# Designing an antibody against a Nitrosomonas PEGA domain

The target is a PEGA domain-containing protein from Nitrosomonas, possibly just one domain of it. The site spans its N-terminus and several neighbouring strands and loops. The binder is an antibody Fv, with each chain numbered sequentially. Every structure and binding effect described here is computed rather than measured.

Target sequence: MALEFIVVQYPEKREVFIDGQLCGLTDATLYIQTGTHRFHLGEPKNYHPSEIVQTIWNTNPLEPAVIVFEKEVST

Starting design: VH: QVQLQQSGPRLVRPSQTLSLTCAISGDSVSSDLISWNWIRQSPSRGLEWLGDTLYYERWFNDYAVSVKSRITVNPDTSRNQFTLQLNSVTPEDTALYYCAREELDEGFDYWGQGTLVTVSS VL: QSALTQPASVSGSPGQSITISCTGTSSDIGLIDIVSWYQQHPDKAPKVLLYYVTKRPSGVSSRFSGSKSGNTASLTISGLQAEDQADYHCSSTTNNGYLVFGGGTKLTVL

Binder residues are marked heavy or light; all others belong to the target. Each mutant is compared with the parent, meaning the best design so far.

1. Heavy Arg58Leu changes a CDR-H2 residue that rests against target Tyr31. Is it true that this impairs recognition? Prediction: not true; recognition stays about steady, and the parent stands. The leucine makes no lasting contact, which suggests that the arginine's contribution is small.

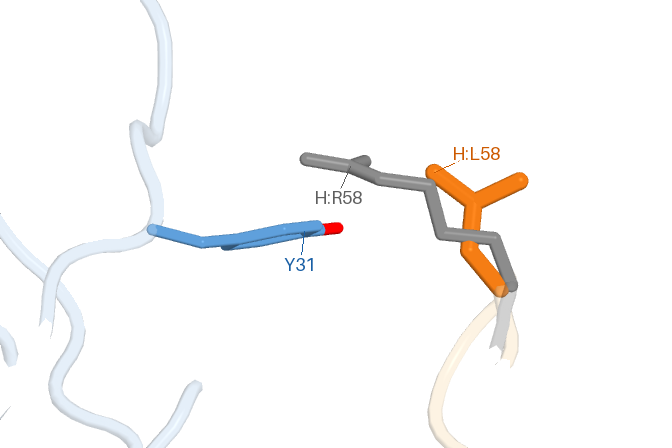
Heavy Arg58Leu near target Tyr31, with the old side chain gray, the new one orange and the target's residues blue. The close-ups each come from a single predicted structure, whose polar contacts are dashed; the text counts only contacts that most of the models share.

2. Light Asn96Ser alters a CDR-L3 residue whose backbone hydrogen-bonds to target Gln33. Does the mutant lose grip? Prediction: no, its grip is much the same, and the parent is kept. The bond persists, as a backbone bond can when the side chain changes. Heavy Asp52 and heavy Leu104 pick up contacts with target Met1 and Leu3, respectively, without evident benefit.

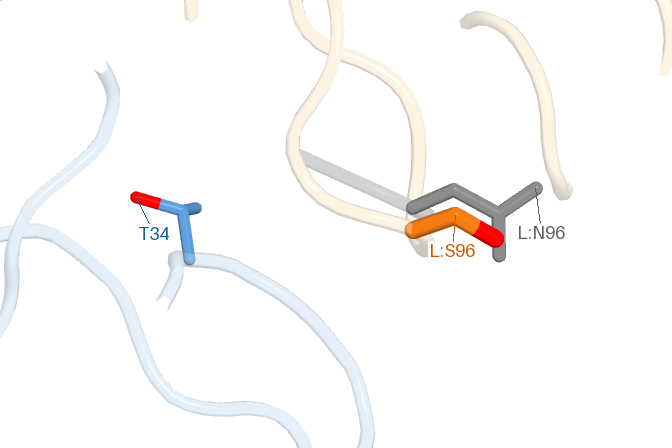
Light Asn96Ser beside target Thr34.

3. Heavy Tyr56Lys replaces a CDR-H2 ring nestled against target Phe5, Tyr31 and Pro61. Would this mutant outcompete the parent? Prediction: no, it would plausibly lose by a wide margin. No reliable binding pose emerges. A flexible, charged lysine is probably a poor substitute for a broad ring on this largely nonpolar patch.

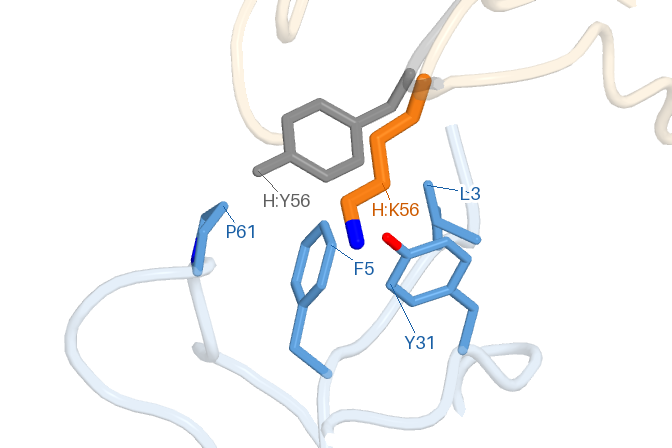
Heavy Tyr56Lys laid onto the parent's pose, with target Leu3, Phe5, Tyr31 and Pro61.

4. Heavy Glu57Asn removes the charge from a CDR-H2 residue that hydrogen-bonds to target Tyr31. Is it an upgrade? Prediction: no, more of a sidegrade, and it is not adopted. Asparagine bonds to the same tyrosine, so a neutral polar partner seems sufficient.

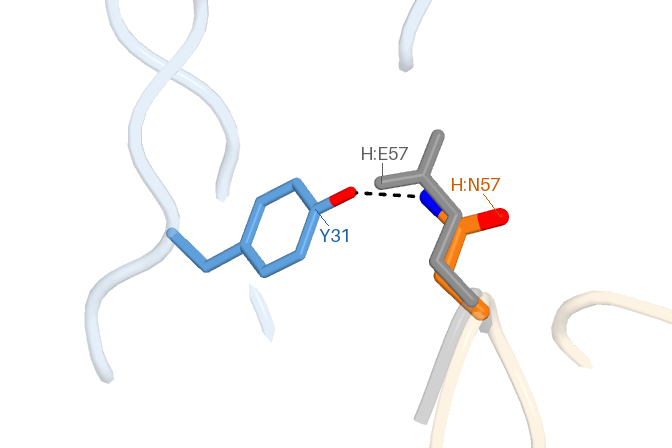
Heavy Glu57Asn next to target Tyr31.

5. Heavy Tyr56Val comes with light Asp33Tyr. The original tyrosine touches target Phe5, Tyr31 and Pro61, while the CDR-L1 aspartate lies against target Trp57. Is it true that the pair impairs recognition? Prediction: true, and severely. The complex cannot be modelled with confidence. Valine may be too small to replace the ring, but either edit could be responsible.

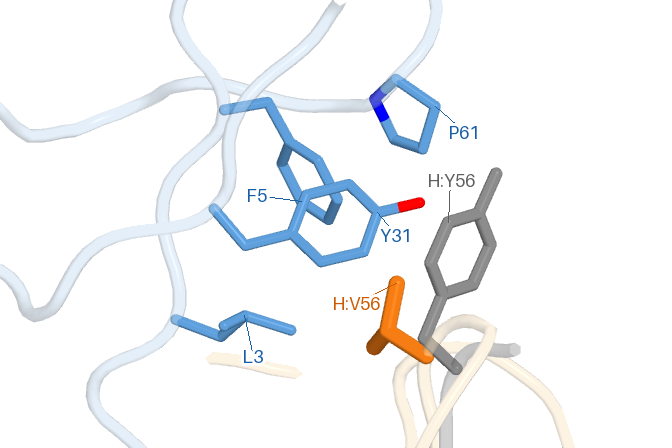
Heavy Tyr56Val overlaid on the parent's pose, with target Leu3, Phe5, Tyr31 and Pro61.

6. Heavy Leu33Asp changes a CDR-H1 residue in contact with target Phe5 and Pro61. Does the mutant lose grip? Prediction: yes, its grip loosens. Its placement on the target becomes uncertain. A likely reason is the cost of stripping water from a carboxylate to set it against nonpolar rings.

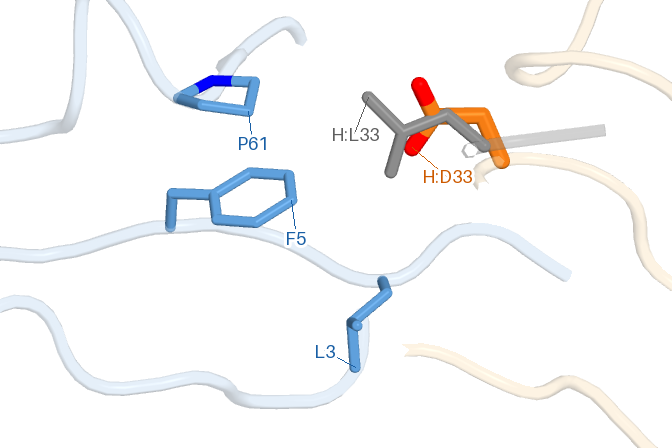
Heavy Leu33Asp with target Leu3, Phe5 and Pro61.

7. Light Asn96Lys puts a long, positive side chain on the residue whose backbone bonds to target Gln33. Would it outcompete the parent? Prediction: yes, plausibly it would, and it becomes the parent. The lysine only grazes target Gln33 and Thr34. Heavy Asp52 gains contact with target Met1, but it does so with the serine in mutant 2 as well, so the contacts leave this gain unexplained.

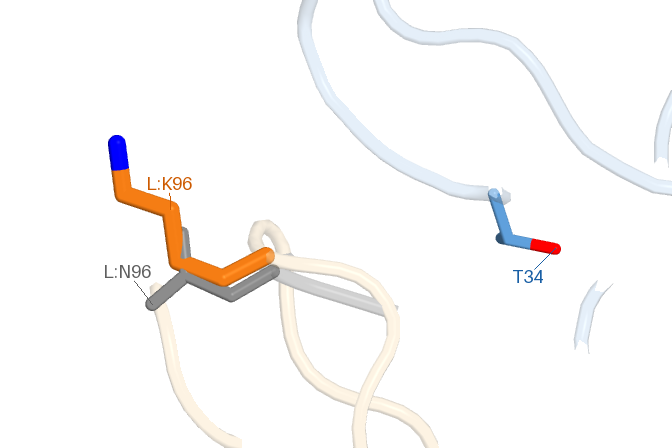
Light Asn96Lys beside target Thr34.

8. Heavy Leu54Tyr swaps a CDR-H2 leucine that sits against target Met1 for an aromatic residue. Is it an upgrade? Prediction: no, a steep downgrade. No dependable pose is found. The larger, stiffer side chain may crowd the target's N-terminal residues.

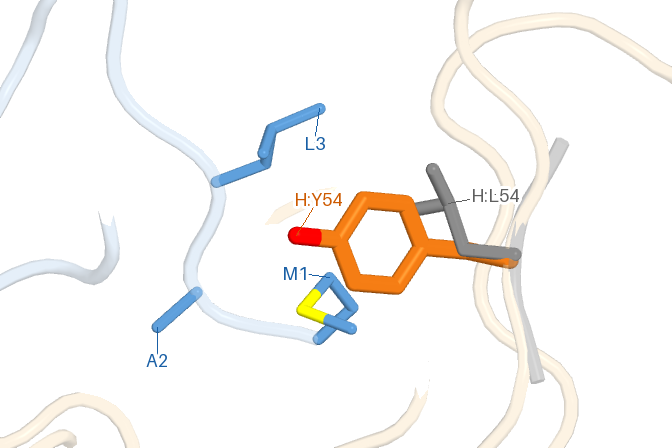
Heavy Leu54Tyr laid onto the parent's pose, with target Met1, Ala2 and Leu3.

9. Heavy Leu104Met and heavy Asp105Asn change CDR-H3 together. The leucine brushes target Met1 and Leu3, and the aspartate lies near target Glu4, which is also negative. Is it true that the pair impairs recognition? Prediction: not true; recognition improves, and both edits carry forward. The methionine settles against target Leu3 and the asparagine against target Ala2. Relief of charge repulsion and closer packing may both help, though their shares cannot be separated here.

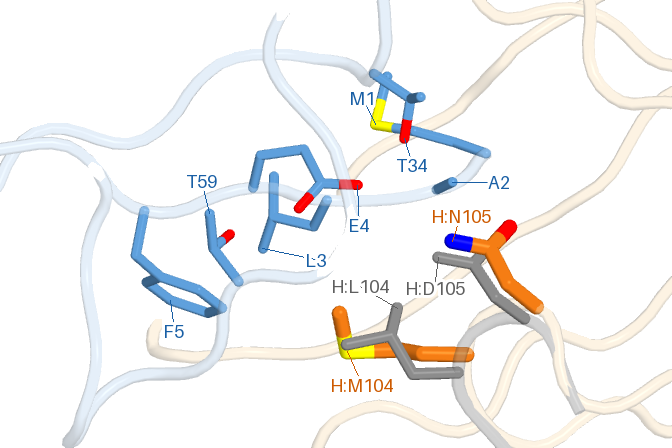
Heavy Leu104Met and heavy Asp105Asn, with target residues including Met1, Ala2, Leu3 and Glu4.

10. Light Asp33Ile places a hydrophobic side chain where the aspartate meets target Trp57. Does the mutant lose grip? Prediction: yes, its grip loosens greatly. The binding pose is no longer well defined. Although a tryptophan might seem to invite a greasy neighbour, the aspartate's charge or its influence on loop shape may matter more.

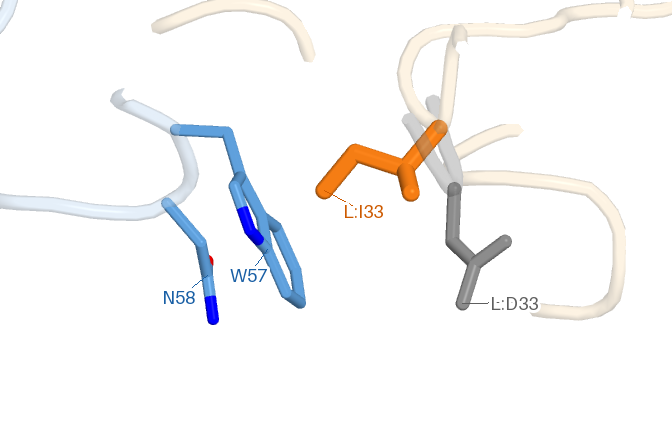
Light Asp33Ile near target Trp57 and Asn58.

11. Light Asp33Asn is paired with light Gly97Asn. The aspartate touches target Trp57, and the CDR-L3 glycine bonds backbone to backbone with target Thr34. Would this mutant outcompete the parent? Prediction: no, plausibly it would lose. Both contacts survive, and light Asn97 adds packing against target Gln33 and Thr34. Target Met1 gains heavy Ser35 and light Thr93 as partners but loses heavy Asp62. These shifts do not explain the decline or single out either edit.

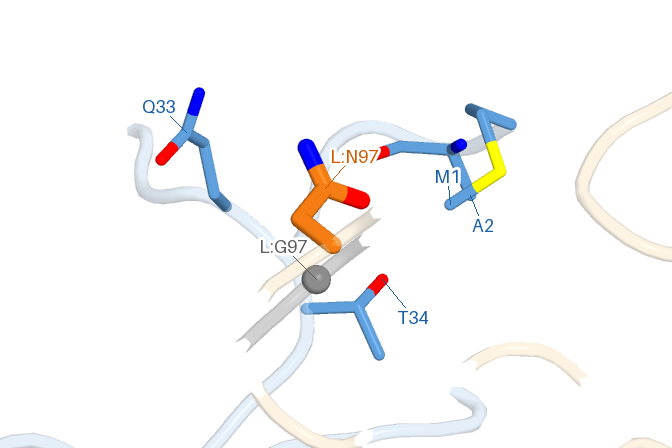
Light Gly97Asn with target Met1, Ala2, Gln33 and Thr34.

12. Light Ile32Met changes a CDR-L1 residue that leans on target Thr55 and Trp57. Is it an upgrade? Prediction: yes, an upgrade, and the new parent. Methionine keeps those contacts and extends to target Thr34 and Gly35, probably because its unbranched chain reaches farther. Elsewhere, heavy Asn105 gains a hydrogen bond to target Thr34 and heavy Leu33 meets target Leu3, while heavy Tyr56 parts from target Pro61.

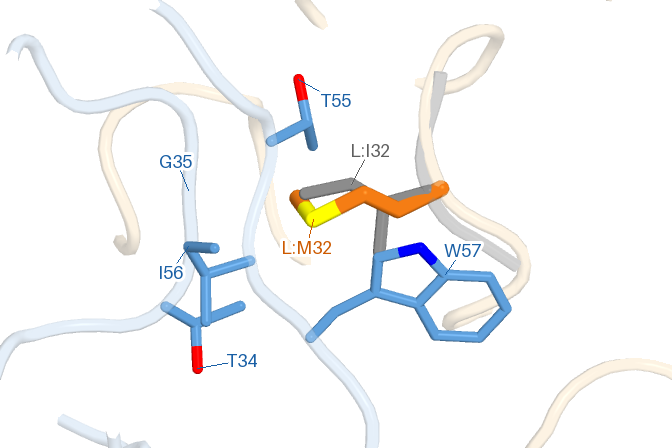
Light Ile32Met among target Thr34, Gly35, Thr55, Ile56 and Trp57.

13. Heavy Met104Asn puts a shorter, polar residue in place of the methionine, which now rests on target Ala2. Is it true that this impairs recognition? Prediction: not true; recognition holds roughly level, and the parent keeps its methionine. The asparagine only skims target Ala2, so close packing here seems dispensable. This hints, without proving it, that heavy Asp105Asn matters more in mutant 9.

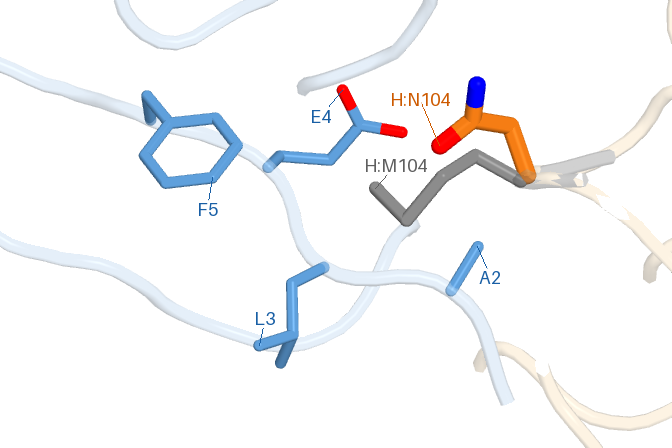
Heavy Met104Asn alongside target Ala2, Leu3, Glu4 and Phe5.

14. Heavy Arg58Met comes with light Tyr52Met. The arginine now has only a glancing contact with target Tyr31, and the CDR-L2 tyrosine lies against target Trp57. Does the mutant lose grip? Prediction: yes, its hold weakens. Light Met52 still meets the tryptophan, heavy Met58 has no stable partner, and heavy Asn105 loses its bond to target Thr34. Since mutant 1 tolerates losing the arginine, the missing aromatic ring is the likelier cause, though it is not tested alone.

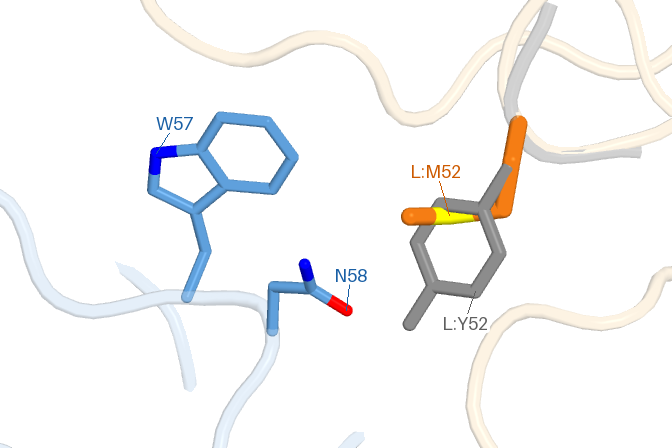
Light Tyr52Met near target Trp57 and Asn58.

15. Light Met32Asp is combined with light Asn95Tyr. The methionine spans target Thr34, Gly35, Thr55 and Trp57, while the CDR-L3 asparagine hydrogen-bonds to target Thr36 through both backbone and side chain. Would this mutant outcompete the parent? Prediction: no, plausibly it would fall far behind. It yields no trustworthy pose. Aspartate probably gives up the methionine's packing, and tyrosine is unlikely to reproduce the amide's bonds; either or both could account for the loss.

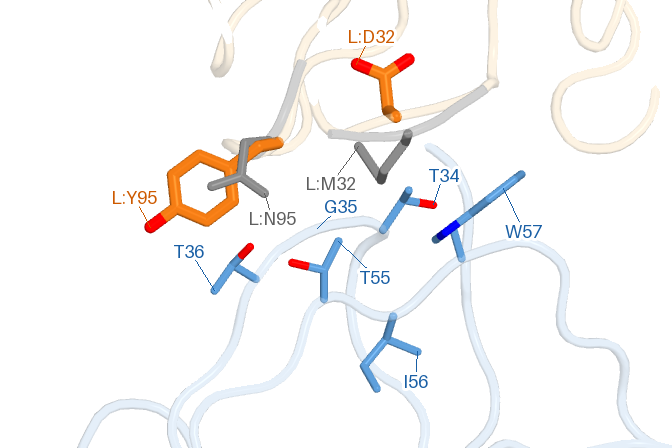
Light Met32Asp and light Asn95Tyr overlaid on the parent's pose, with target Thr34 to Thr36 and Thr55 to Trp57.

16. Heavy Leu33Ile substitutes an isomer for the leucine that now contacts target Leu3, Phe5 and Pro61. Is it an upgrade? Prediction: no, a downgrade. Isoleucine retains only a faint contact with target Phe5. Heavy Asn105 regains target Ala2 and the backbone of light Lys96 bonds to target Gln33, without making up the difference. Branching closer to the backbone appears to spoil the fit, so hydrophobicity alone seems insufficient.

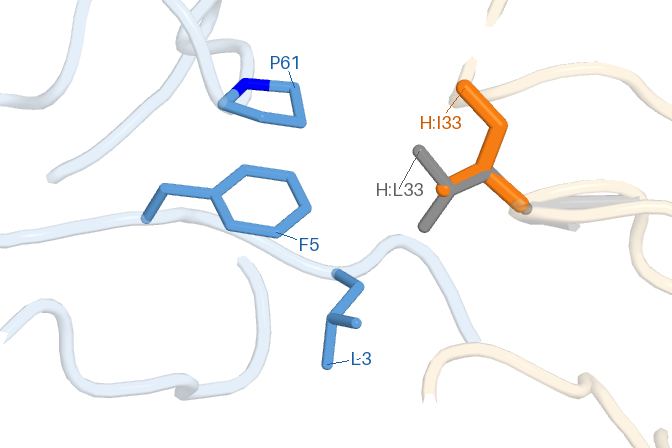
Heavy Leu33Ile with target Leu3, Phe5 and Pro61.

17. Light Asp33Asn, on its own, turns the carboxylate beside target Trp57 into a neutral amide of similar size. Is it true that this impairs recognition? Prediction: true, and by a large margin. Asparagine still lies against the tryptophan, so the contacts offer no explanation. Every mutant that replaces this aspartate fares worse, which suggests that the carboxylate itself matters, perhaps through electrostatics or by organizing CDR-L1.

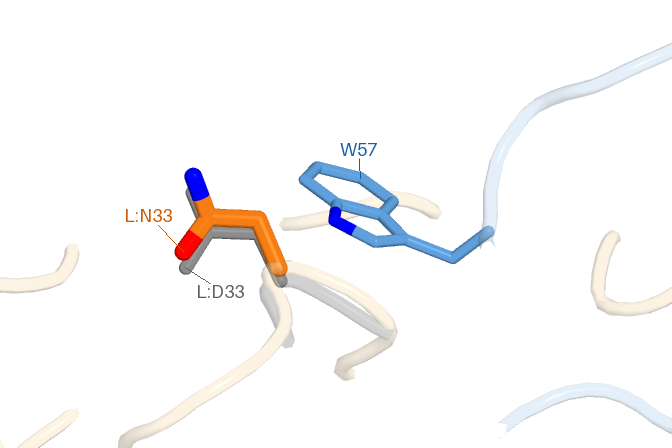
Light Asp33Asn beside target Trp57.

The best design overall is mutant 12, which carries heavy Leu104Met, heavy Asp105Asn, light Ile32Met and light Asn96Lys. It is predicted to bind far better than the starting design, with moderate confidence in the modelled interface.

Final design: VH: QVQLQQSGPRLVRPSQTLSLTCAISGDSVSSDLISWNWIRQSPSRGLEWLGDTLYYERWFNDYAVSVKSRITVNPDTSRNQFTLQLNSVTPEDTALYYCAREEMNEGFDYWGQGTLVTVSS VL: QSALTQPASVSGSPGQSITISCTGTSSDIGLMDIVSWYQQHPDKAPKVLLYYVTKRPSGVSSRFSGSKSGNTASLTISGLQAEDQADYHCSSTTNKGYLVFGGGTKLTVL

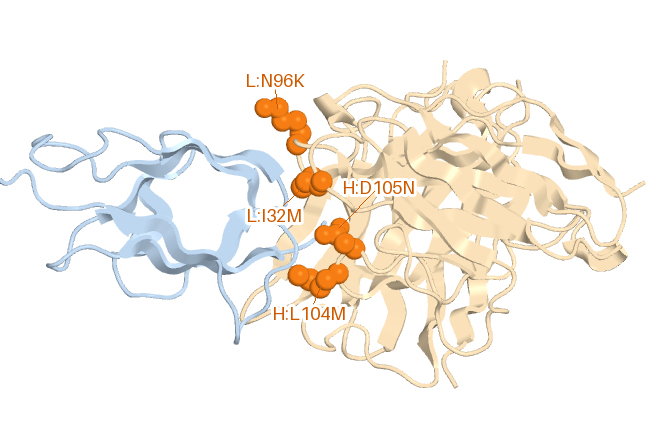
The whole final complex, with the target pale blue, the binder pale orange and the side chains that differ from the start as orange spheres.

What does this target want from a binder? On the patch formed by target Leu3, Phe5, Tyr31 and Pro61, the predictions favor well-fitted hydrophobic side chains: leucine at heavy 33 and heavy 54, and tyrosine at heavy 56. Around target Trp57, they favor a long, flexible methionine at light 32, aspartate at light 33 and probably an aromatic ring at light 52. Along target Gln33 to Thr36, the preferred design keeps hydrogen bonds from light Asn95 and light Gly97 and adds one from heavy Asn105, whose neutral amide should also avoid repelling target Glu4. Lysine is favored at light 96 for unclear reasons, while heavy 57, 58 and 104 tolerate the single edits tried.

The predictions argue against placing charge on the nonpolar patch, adding bulk at heavy 54, branching next to the backbone at heavy 33, or removing the carboxylate at light 33, even in exchange for a near look-alike.